Nanobody recognition of a PadR domain from Nostoc

The target was a Nostoc protein containing the N-terminal domain of a PadR transcription regulator. Its site spanned a helical surface with aromatic, aliphatic and basic side chains, together with adjoining strands and loops.

Target sequence: MNKDESEVFNLLKKAGPLRAVQIYETLHMGFHRLYPALHNLRKQGFIQGRKQPGNKLTYELTGLQPPK

Starting nanobody: QVQLQESGGGLVQAGGSLRLSCAASGRTSSIIMMGWFRKAPGKEREFVAAIVWSGGDTYYADSVKGRFAFSRDNAKNTVYLQMNSLKPEDTAVYYCVASEDLITPDDAGLADYYWGQGTQVTVSS

Computed backbone of the complex, before any changes:
Amino acid sequence: MNKDESEVFNLLKKAGPLRAVQIYETLHMGFHRLYPALHNLRKQGFIQGRKQPGNKLTYELTGLQPPK
Amino acid sequence: QVQLQESGGGLVQAGGSLRLSCAASGRTSSIIMMGWFRKAPGKEREFVAAIVWSGGDTYYADSVKGRFAFSRDNAKNTVYLQMNSLKPEDTAVYYCVASEDLITPDDAGLADYYWGQGTQVTVSS
Repeated sequence: MNKDESEVFNLLKKAGPLRAVQIYETLHMGFHRLYPALHNLRKQGFIQGRKQPGNKLTYELTGLQPPK
Repeated sequence: QVQLQESGGGLVQAGGSLRLSCAASGRTSSIIMMGWFRKAPGKEREFVAAIVWSGGDTYYADSVKGRFAFSRDNAKNTVYLQMNSLKPEDTAVYYCVASEDLITPDDAGLADYYWGQGTQVTVSS
């Protein structure tokens, strides 16, 4: 897990489920860094997208722990 | 509600260029990001490019990087996709997308984006 992925993972650990725009605004990470981080975390199974009431898409931790 | 109208599709020879336009109307003040997806027969819908409305940051799929350029005109609520060095593999229906969130291509099926009707791009060999 690289630095950008760790920042996203740790934010979701602290804050719980967030929309992608909320992650973007909180971390001040440009989209070119944020999207690959979300993609890689999702592909590895550390986060998942979930459709919420009102058709909002949030990202949250799955509970899978990253390697040390 | 946001309505999107694409234009600029057509038939072009390989190596040629086309410029797609997408005009947004309706409640556009809540738009955070706009993008383009494409659907070719027998393939899954594919992300092409996106632009963050504030600041104009762009992001491209690897298959089009260096050949396509995404831009916007804030005064007209319009975005453009300049497509250069076109290949037969670029043949698809191109859809404009607008979102009140970031566009995350992996989860586009779960997201509540506004979608245009599509414009056909055909690149002949």

Residues are numbered sequentially along each chain, not by an antibody scheme. All structures and effects on binding were predicted by computer rather than measured. Each design was made from the running best and compared with it.

1. Replacing Tyr59 with Asp in CDR2, and Ile103 with Leu, Asp107 with Thr and Asp112 with Leu in CDR3, was expected to reduce affinity greatly. The binder's Tyr59 had rested against target Phe31, His32 and Tyr35, and Asp107 had formed a salt bridge with target Arg42. No reliable complex emerged, and no single replacement could be blamed.

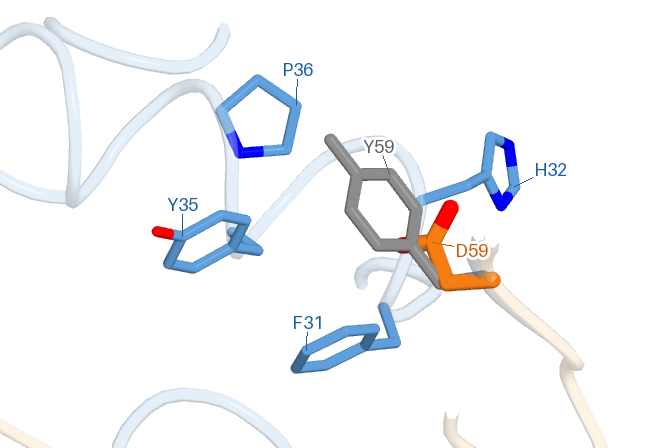
Tyr59 to Asp, overlaid on the earlier pose near Phe31, His32 and Tyr35, with the old side chain gray, the new orange and target residues blue. Throughout, dashed lines are the polar contacts of just the one model drawn; the discussion ignores those that don't recur across predictions.

2. Asp101 to Gln, in CDR3, brought a large expected reduction in affinity. The aspartate had hydrogen-bonded to the backbone of target Val21. The longer, neutral amide may have been unable to reproduce that bond, although the binding mode was too uncertain to tell.

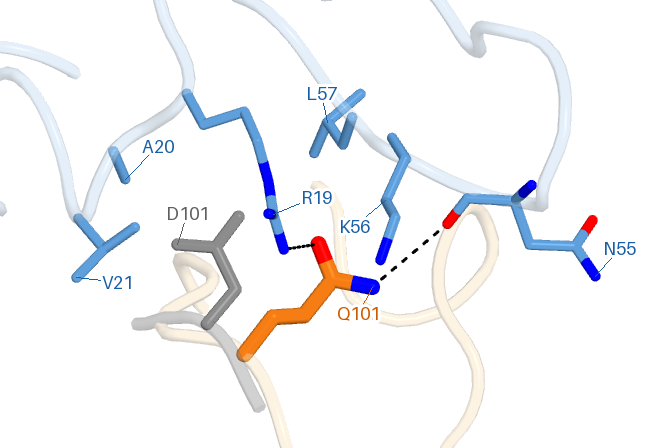
Asp101 to Gln beside target Arg19, Ala20 and Val21.

3. Thr104 to Phe, also in CDR3, was expected to reduce affinity. Threonine had touched target Tyr35 and hydrogen-bonded to target Tyr59. Phenylalanine lost that bond but reached further, to Ala20, Phe31 and Leu38. Its bulky ring perhaps fitted this hydrophobic patch awkwardly.

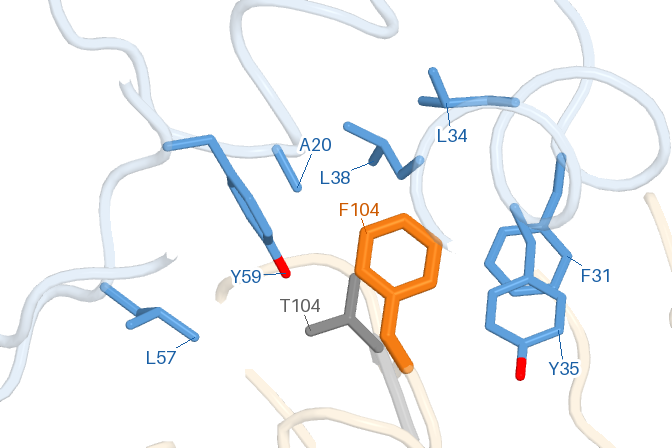
Thr104 to Phe among target Phe31, Tyr35, Leu38 and Tyr59.

4. Ile32 to Leu in CDR1, with Leu102 to Phe, Thr104 to Val and Asp107 to Pro in CDR3, was expected to reduce affinity sharply. Leu102 had nestled among target Ala20, Val21, Tyr24 and Phe31. A ring there could have caused crowding, and proline could not form Asp107's salt bridge, but without a dependable structure the cause remained open.

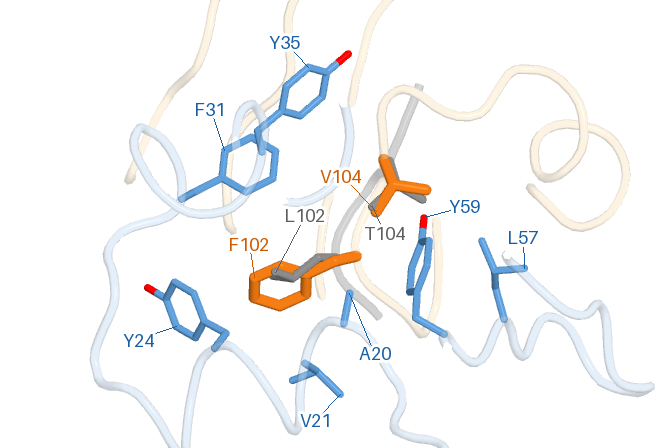
Leu102 to Phe and Thr104 to Val near target Val21, Tyr24, Phe31 and Tyr35.

5. With Asp57 changed to Phe in CDR2, expected affinity fell steeply. The aspartate had only grazed target Tyr24 and Phe31, and the variant could not be placed with confidence. Those slight contacts did not explain so large an effect.

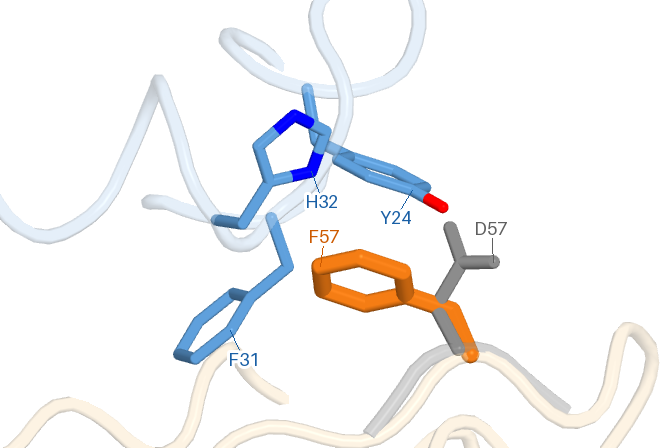
Asp57 to Phe, overlaid on the earlier pose near target Tyr24, Phe31 and His32.

6. Asp106 to Asn, in CDR3, was expected to reduce affinity. Aspartate had hydrogen-bonded to target Tyr35 and His39 and lain against Arg42, whereas asparagine held only His39. Since the two side chains are similar in shape, the negative charge probably mattered beside this basic stretch of helix.

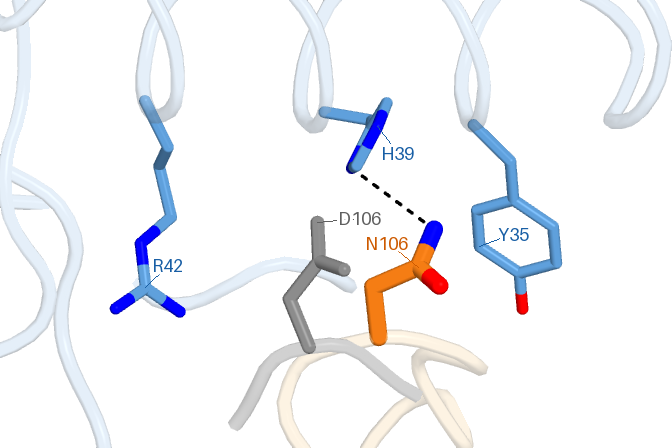
Asp106 to Asn beside target Tyr35, His39 and Arg42.

7. Asp101 to Ser was expected to reduce affinity severely. No credible pose showed whether the bond to the target's Val21 backbone survived. With both a longer and a shorter neutral residue faring poorly, the position appeared to need aspartate's charge, its reach or both.

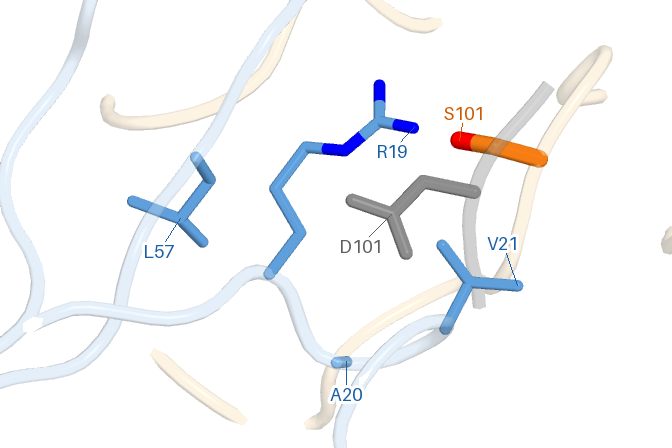
Asp101 to Ser near target Arg19, Ala20 and Val21.

8. Together, Ile103 to Val, Thr104 to Val, Asp106 to Ser and Leu110 to Ile were expected to reduce affinity greatly. Val104 met target Tyr35 and Leu38 but could not hydrogen-bond to Tyr59, Ser106 kept only a bond to His39, and Ile110 lost contact with Leu57. The unchanged Asp101 also left target Val21, suggesting that these replacements had collectively shifted CDR3.

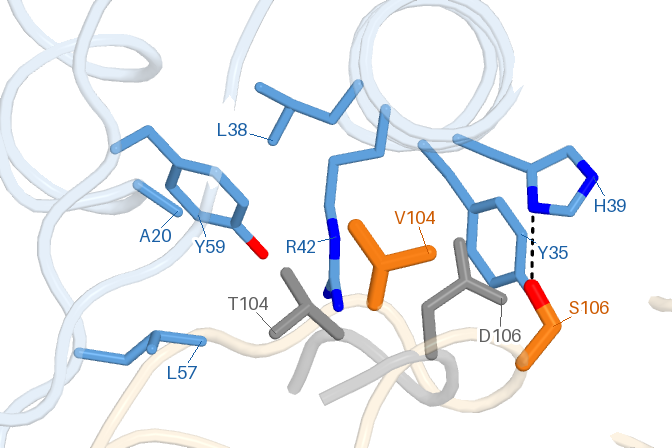
Thr104 to Val and Asp106 to Ser near target Tyr35, Leu38, His39 and Tyr59.

9. Thr104 to Ile was expected to enhance affinity, and this design became the running best. Isoleucine gave up the hydrogen bond to target Tyr59, kept Tyr35 and gained Ala20 and Phe31. The bond was evidently dispensable, and a medium-sized aliphatic group seemed to suit the patch better than phenylalanine's ring had.

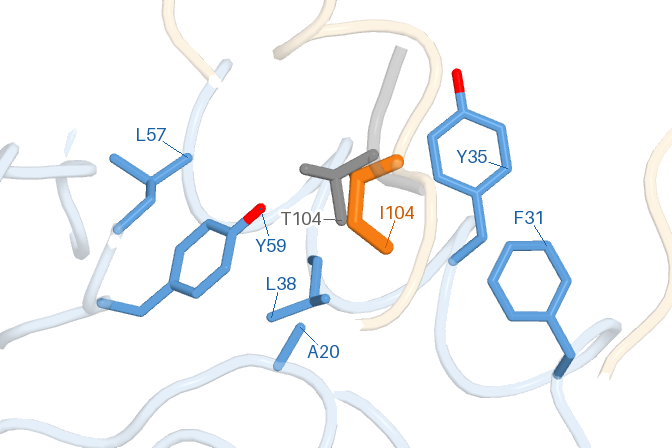
Thr104 to Ile among target Ala20, Phe31 and Tyr35.

10. A large reduction in affinity was expected from Tyr59 to Pro, Asp106 to Ser, Ala111 to Ser and Asp112 to Glu. Pro59 retained target Phe31 but lost His32 and Tyr35, while Ser106 also lost Tyr35. Ser111 remained peripheral, and Glu112 added a hydrogen bond to target Asn55. Poorer coverage of the helix was a plausible cause, though no replacement was isolated.

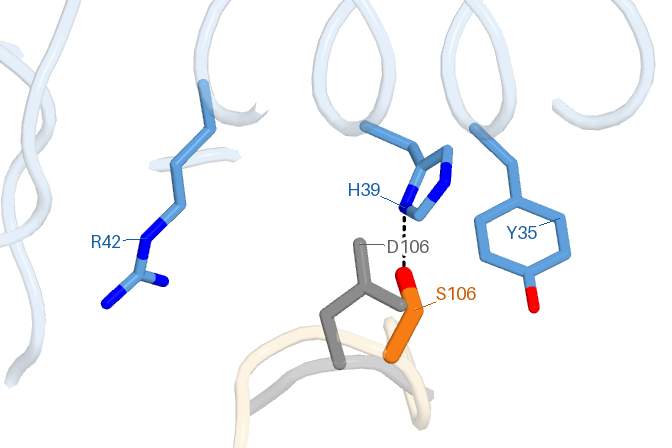
Asp106 to Ser beside target Tyr35, His39 and Arg42.

11. Leu102 to Tyr was expected to reduce affinity markedly. Tyrosine stayed with target Tyr24 and Phe31 and reached Leu34, but abandoned Ala20 and Val21. The binder's Asp57 and Asp106 also lost hydrogen bonds, as though the larger side chain had disturbed the surrounding fit.

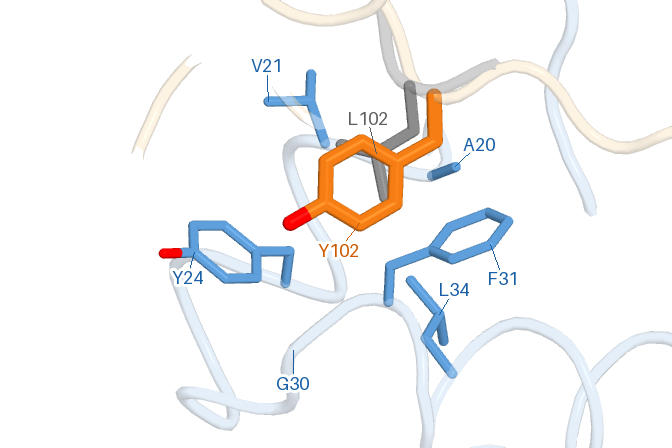
Leu102 to Tyr among target Ala20, Val21, Tyr24, Phe31 and Leu34.

12. When Asp57 was replaced with Ile, a reduction in affinity was expected. In the running best, this aspartate now hydrogen-bonded to target Tyr24 and the backbone of Phe31. Isoleucine made no lasting contact. Like phenylalanine earlier, it offered no polar group to a position that apparently favored one.

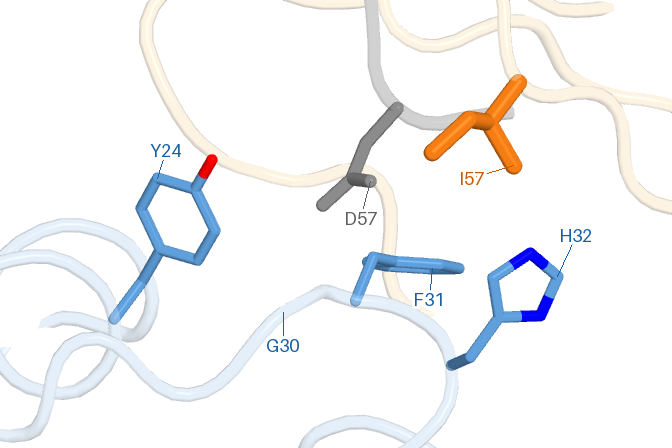
Asp57 to Ile near target Tyr24, Phe31 and His32.

13. Glu100 to Asp, in CDR3, was expected to enhance affinity and was carried forward alongside Ile104. Glutamate had merely brushed target Arg19, whereas aspartate formed a salt bridge with it, as did the neighboring Asp101. The charge was unchanged, so the shorter side chain probably positioned it better.

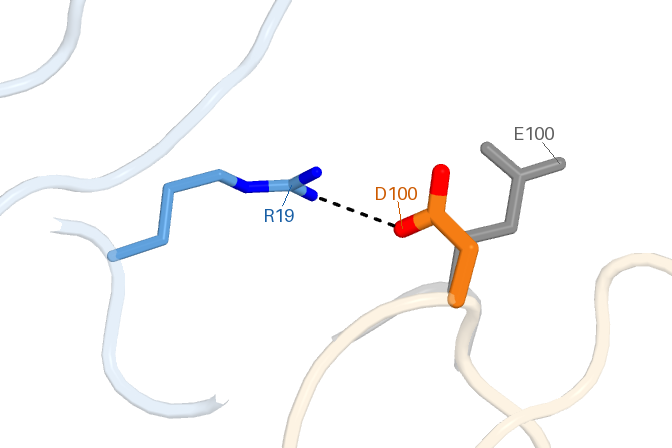
Glu100 to Asp beside target Arg19.

14. Ala108 to Gly, in CDR3, was expected to leave affinity about the same and was not retained. Neither residue held the target steadily. The backbone of Asp106 gained a hydrogen bond to target Arg42, while Asp107 lost its links to Arg42, Leu57 and Tyr59. The more flexible loop may simply have traded comparable interactions.

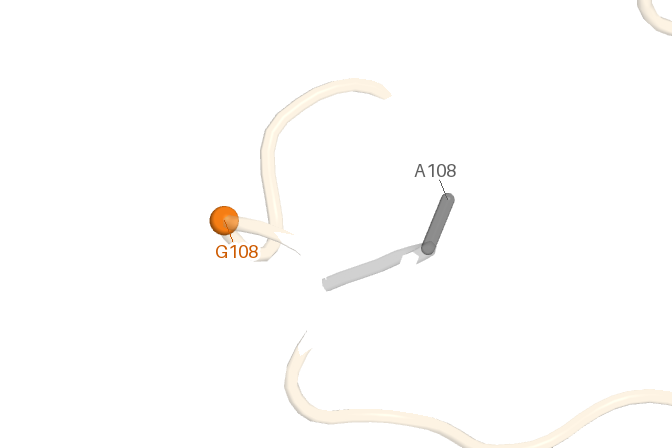
Ala108 to Gly, with the earlier binder overlaid on the new pose and no target residue near enough to draw.

15. Asp106 to Arg carried a large expected reduction in affinity. Arginine still touched target His39 but lost the hydrogen bonds to it and to Tyr35. Reversing the charge cost more than neutralizing it had, consistent with repulsion from target Arg42 and Lys43.

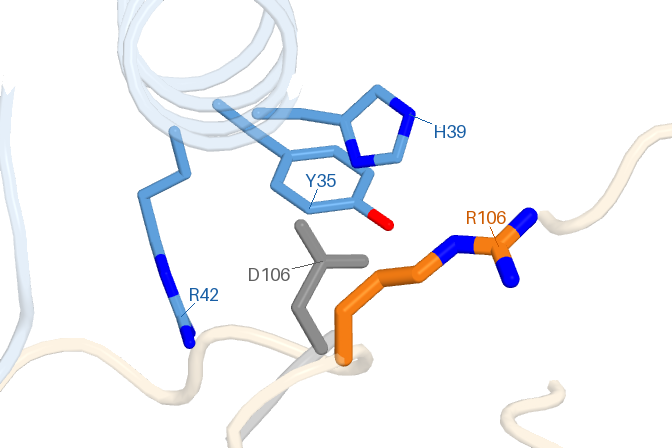
Asp106 to Arg beside target Tyr35, His39 and Arg42.

16. The combination of Met33 to Phe, Asp57 to Asn, Tyr59 to Trp and Asp100 to Asn was expected to reduce affinity greatly. It enlarged Met33 and Tyr59, both adjacent to target Phe31, and neutralized the partners of target Tyr24 and Arg19. The modelled arrangement was too doubtful to distinguish crowding from loss of charge.

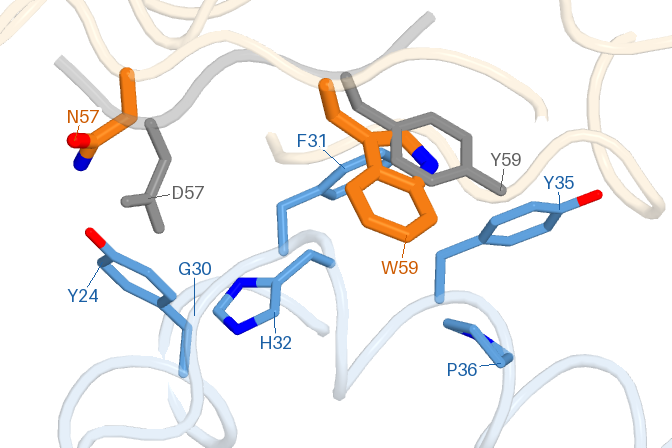
Tyr59 to Trp and Asp57 to Asn near target Tyr24, Phe31, His32 and Tyr35.

17. Ile32 to Phe, Met33 to Ser, Ile104 to Leu and Ala108 to Gly were together expected to enhance affinity, and all were kept. Phe32 extended CDR1's contact from target Val21 to Tyr24 and Glu25. Ser33 relinquished target Phe31, which the binder's Ala50 now met. Leu104 exchanged Ala20 and Phe31 for Leu38 and Tyr59 while keeping Tyr35. Near Gly108, Asp106 traded its side-chain hydrogen bonds to target Tyr35 and His39 for bonds from its backbone to Tyr35 and Arg42. No single replacement could be credited, and Gly108 alone had been neutral.

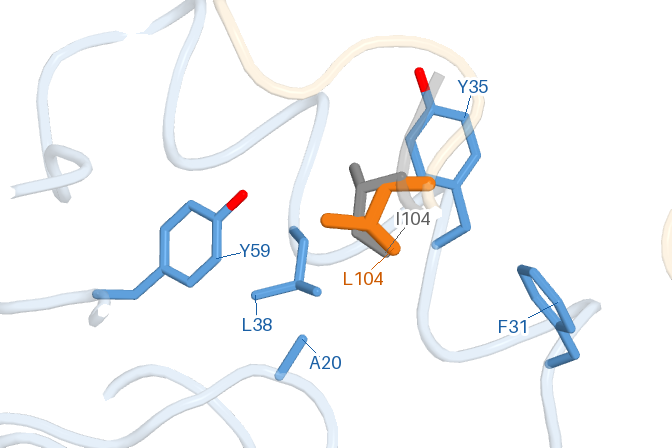
Ile104 to Leu among target Phe31, Tyr35, Leu38 and Tyr59.

This last design was the best overall, with a confidently modelled interface and much higher expected affinity than the start. It differed by Phe32, Ser33, Asp100, Leu104 and Gly108.

Final nanobody: QVQLQESGGGLVQAGGSLRLSCAASGRTSSIFSMGWFRKAPGKEREFVAAIVWSGGDTYYADSVKGRFAFSRDNAKNTVYLQMNSLKPEDTAVYYCVASDDLILPDDGGLADYYWGQGTQVTVSS

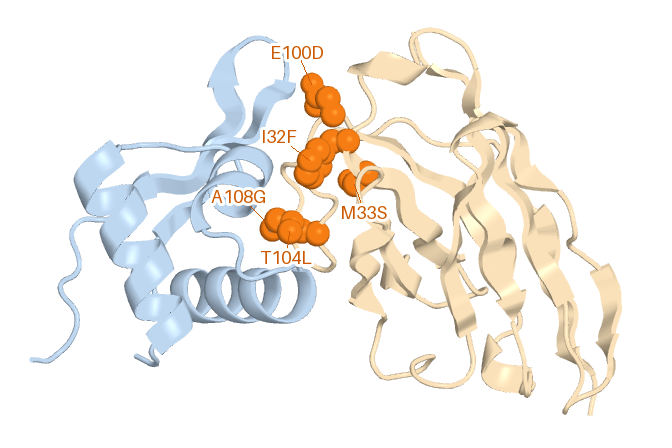
The final complex, with the target pale blue, the binder pale orange and side chains differing from the start as orange spheres.

The predictions favored a hydrophobic center flanked by acidic residues. In the binder, Leu102 suited target Ala20, Tyr24 and Phe31, and Ile or Leu at 104 suited the patch around Tyr35. The binder's Tyr59, and Phe32 in its final context, supplied aromatic contacts, though neither was tested alone. Around this center, aspartate was preferred: at 100 and 101 for target Arg19 and the Val21 backbone, at 57 for Tyr24 and the Phe31 backbone, and at 106 for salt bridges with Arg42 and Lys43. The same predictions argued against aromatic rings at 102 or 104, hydrophobic residues at 57, neutral residues at 101 or 106, and especially a positive charge at 106.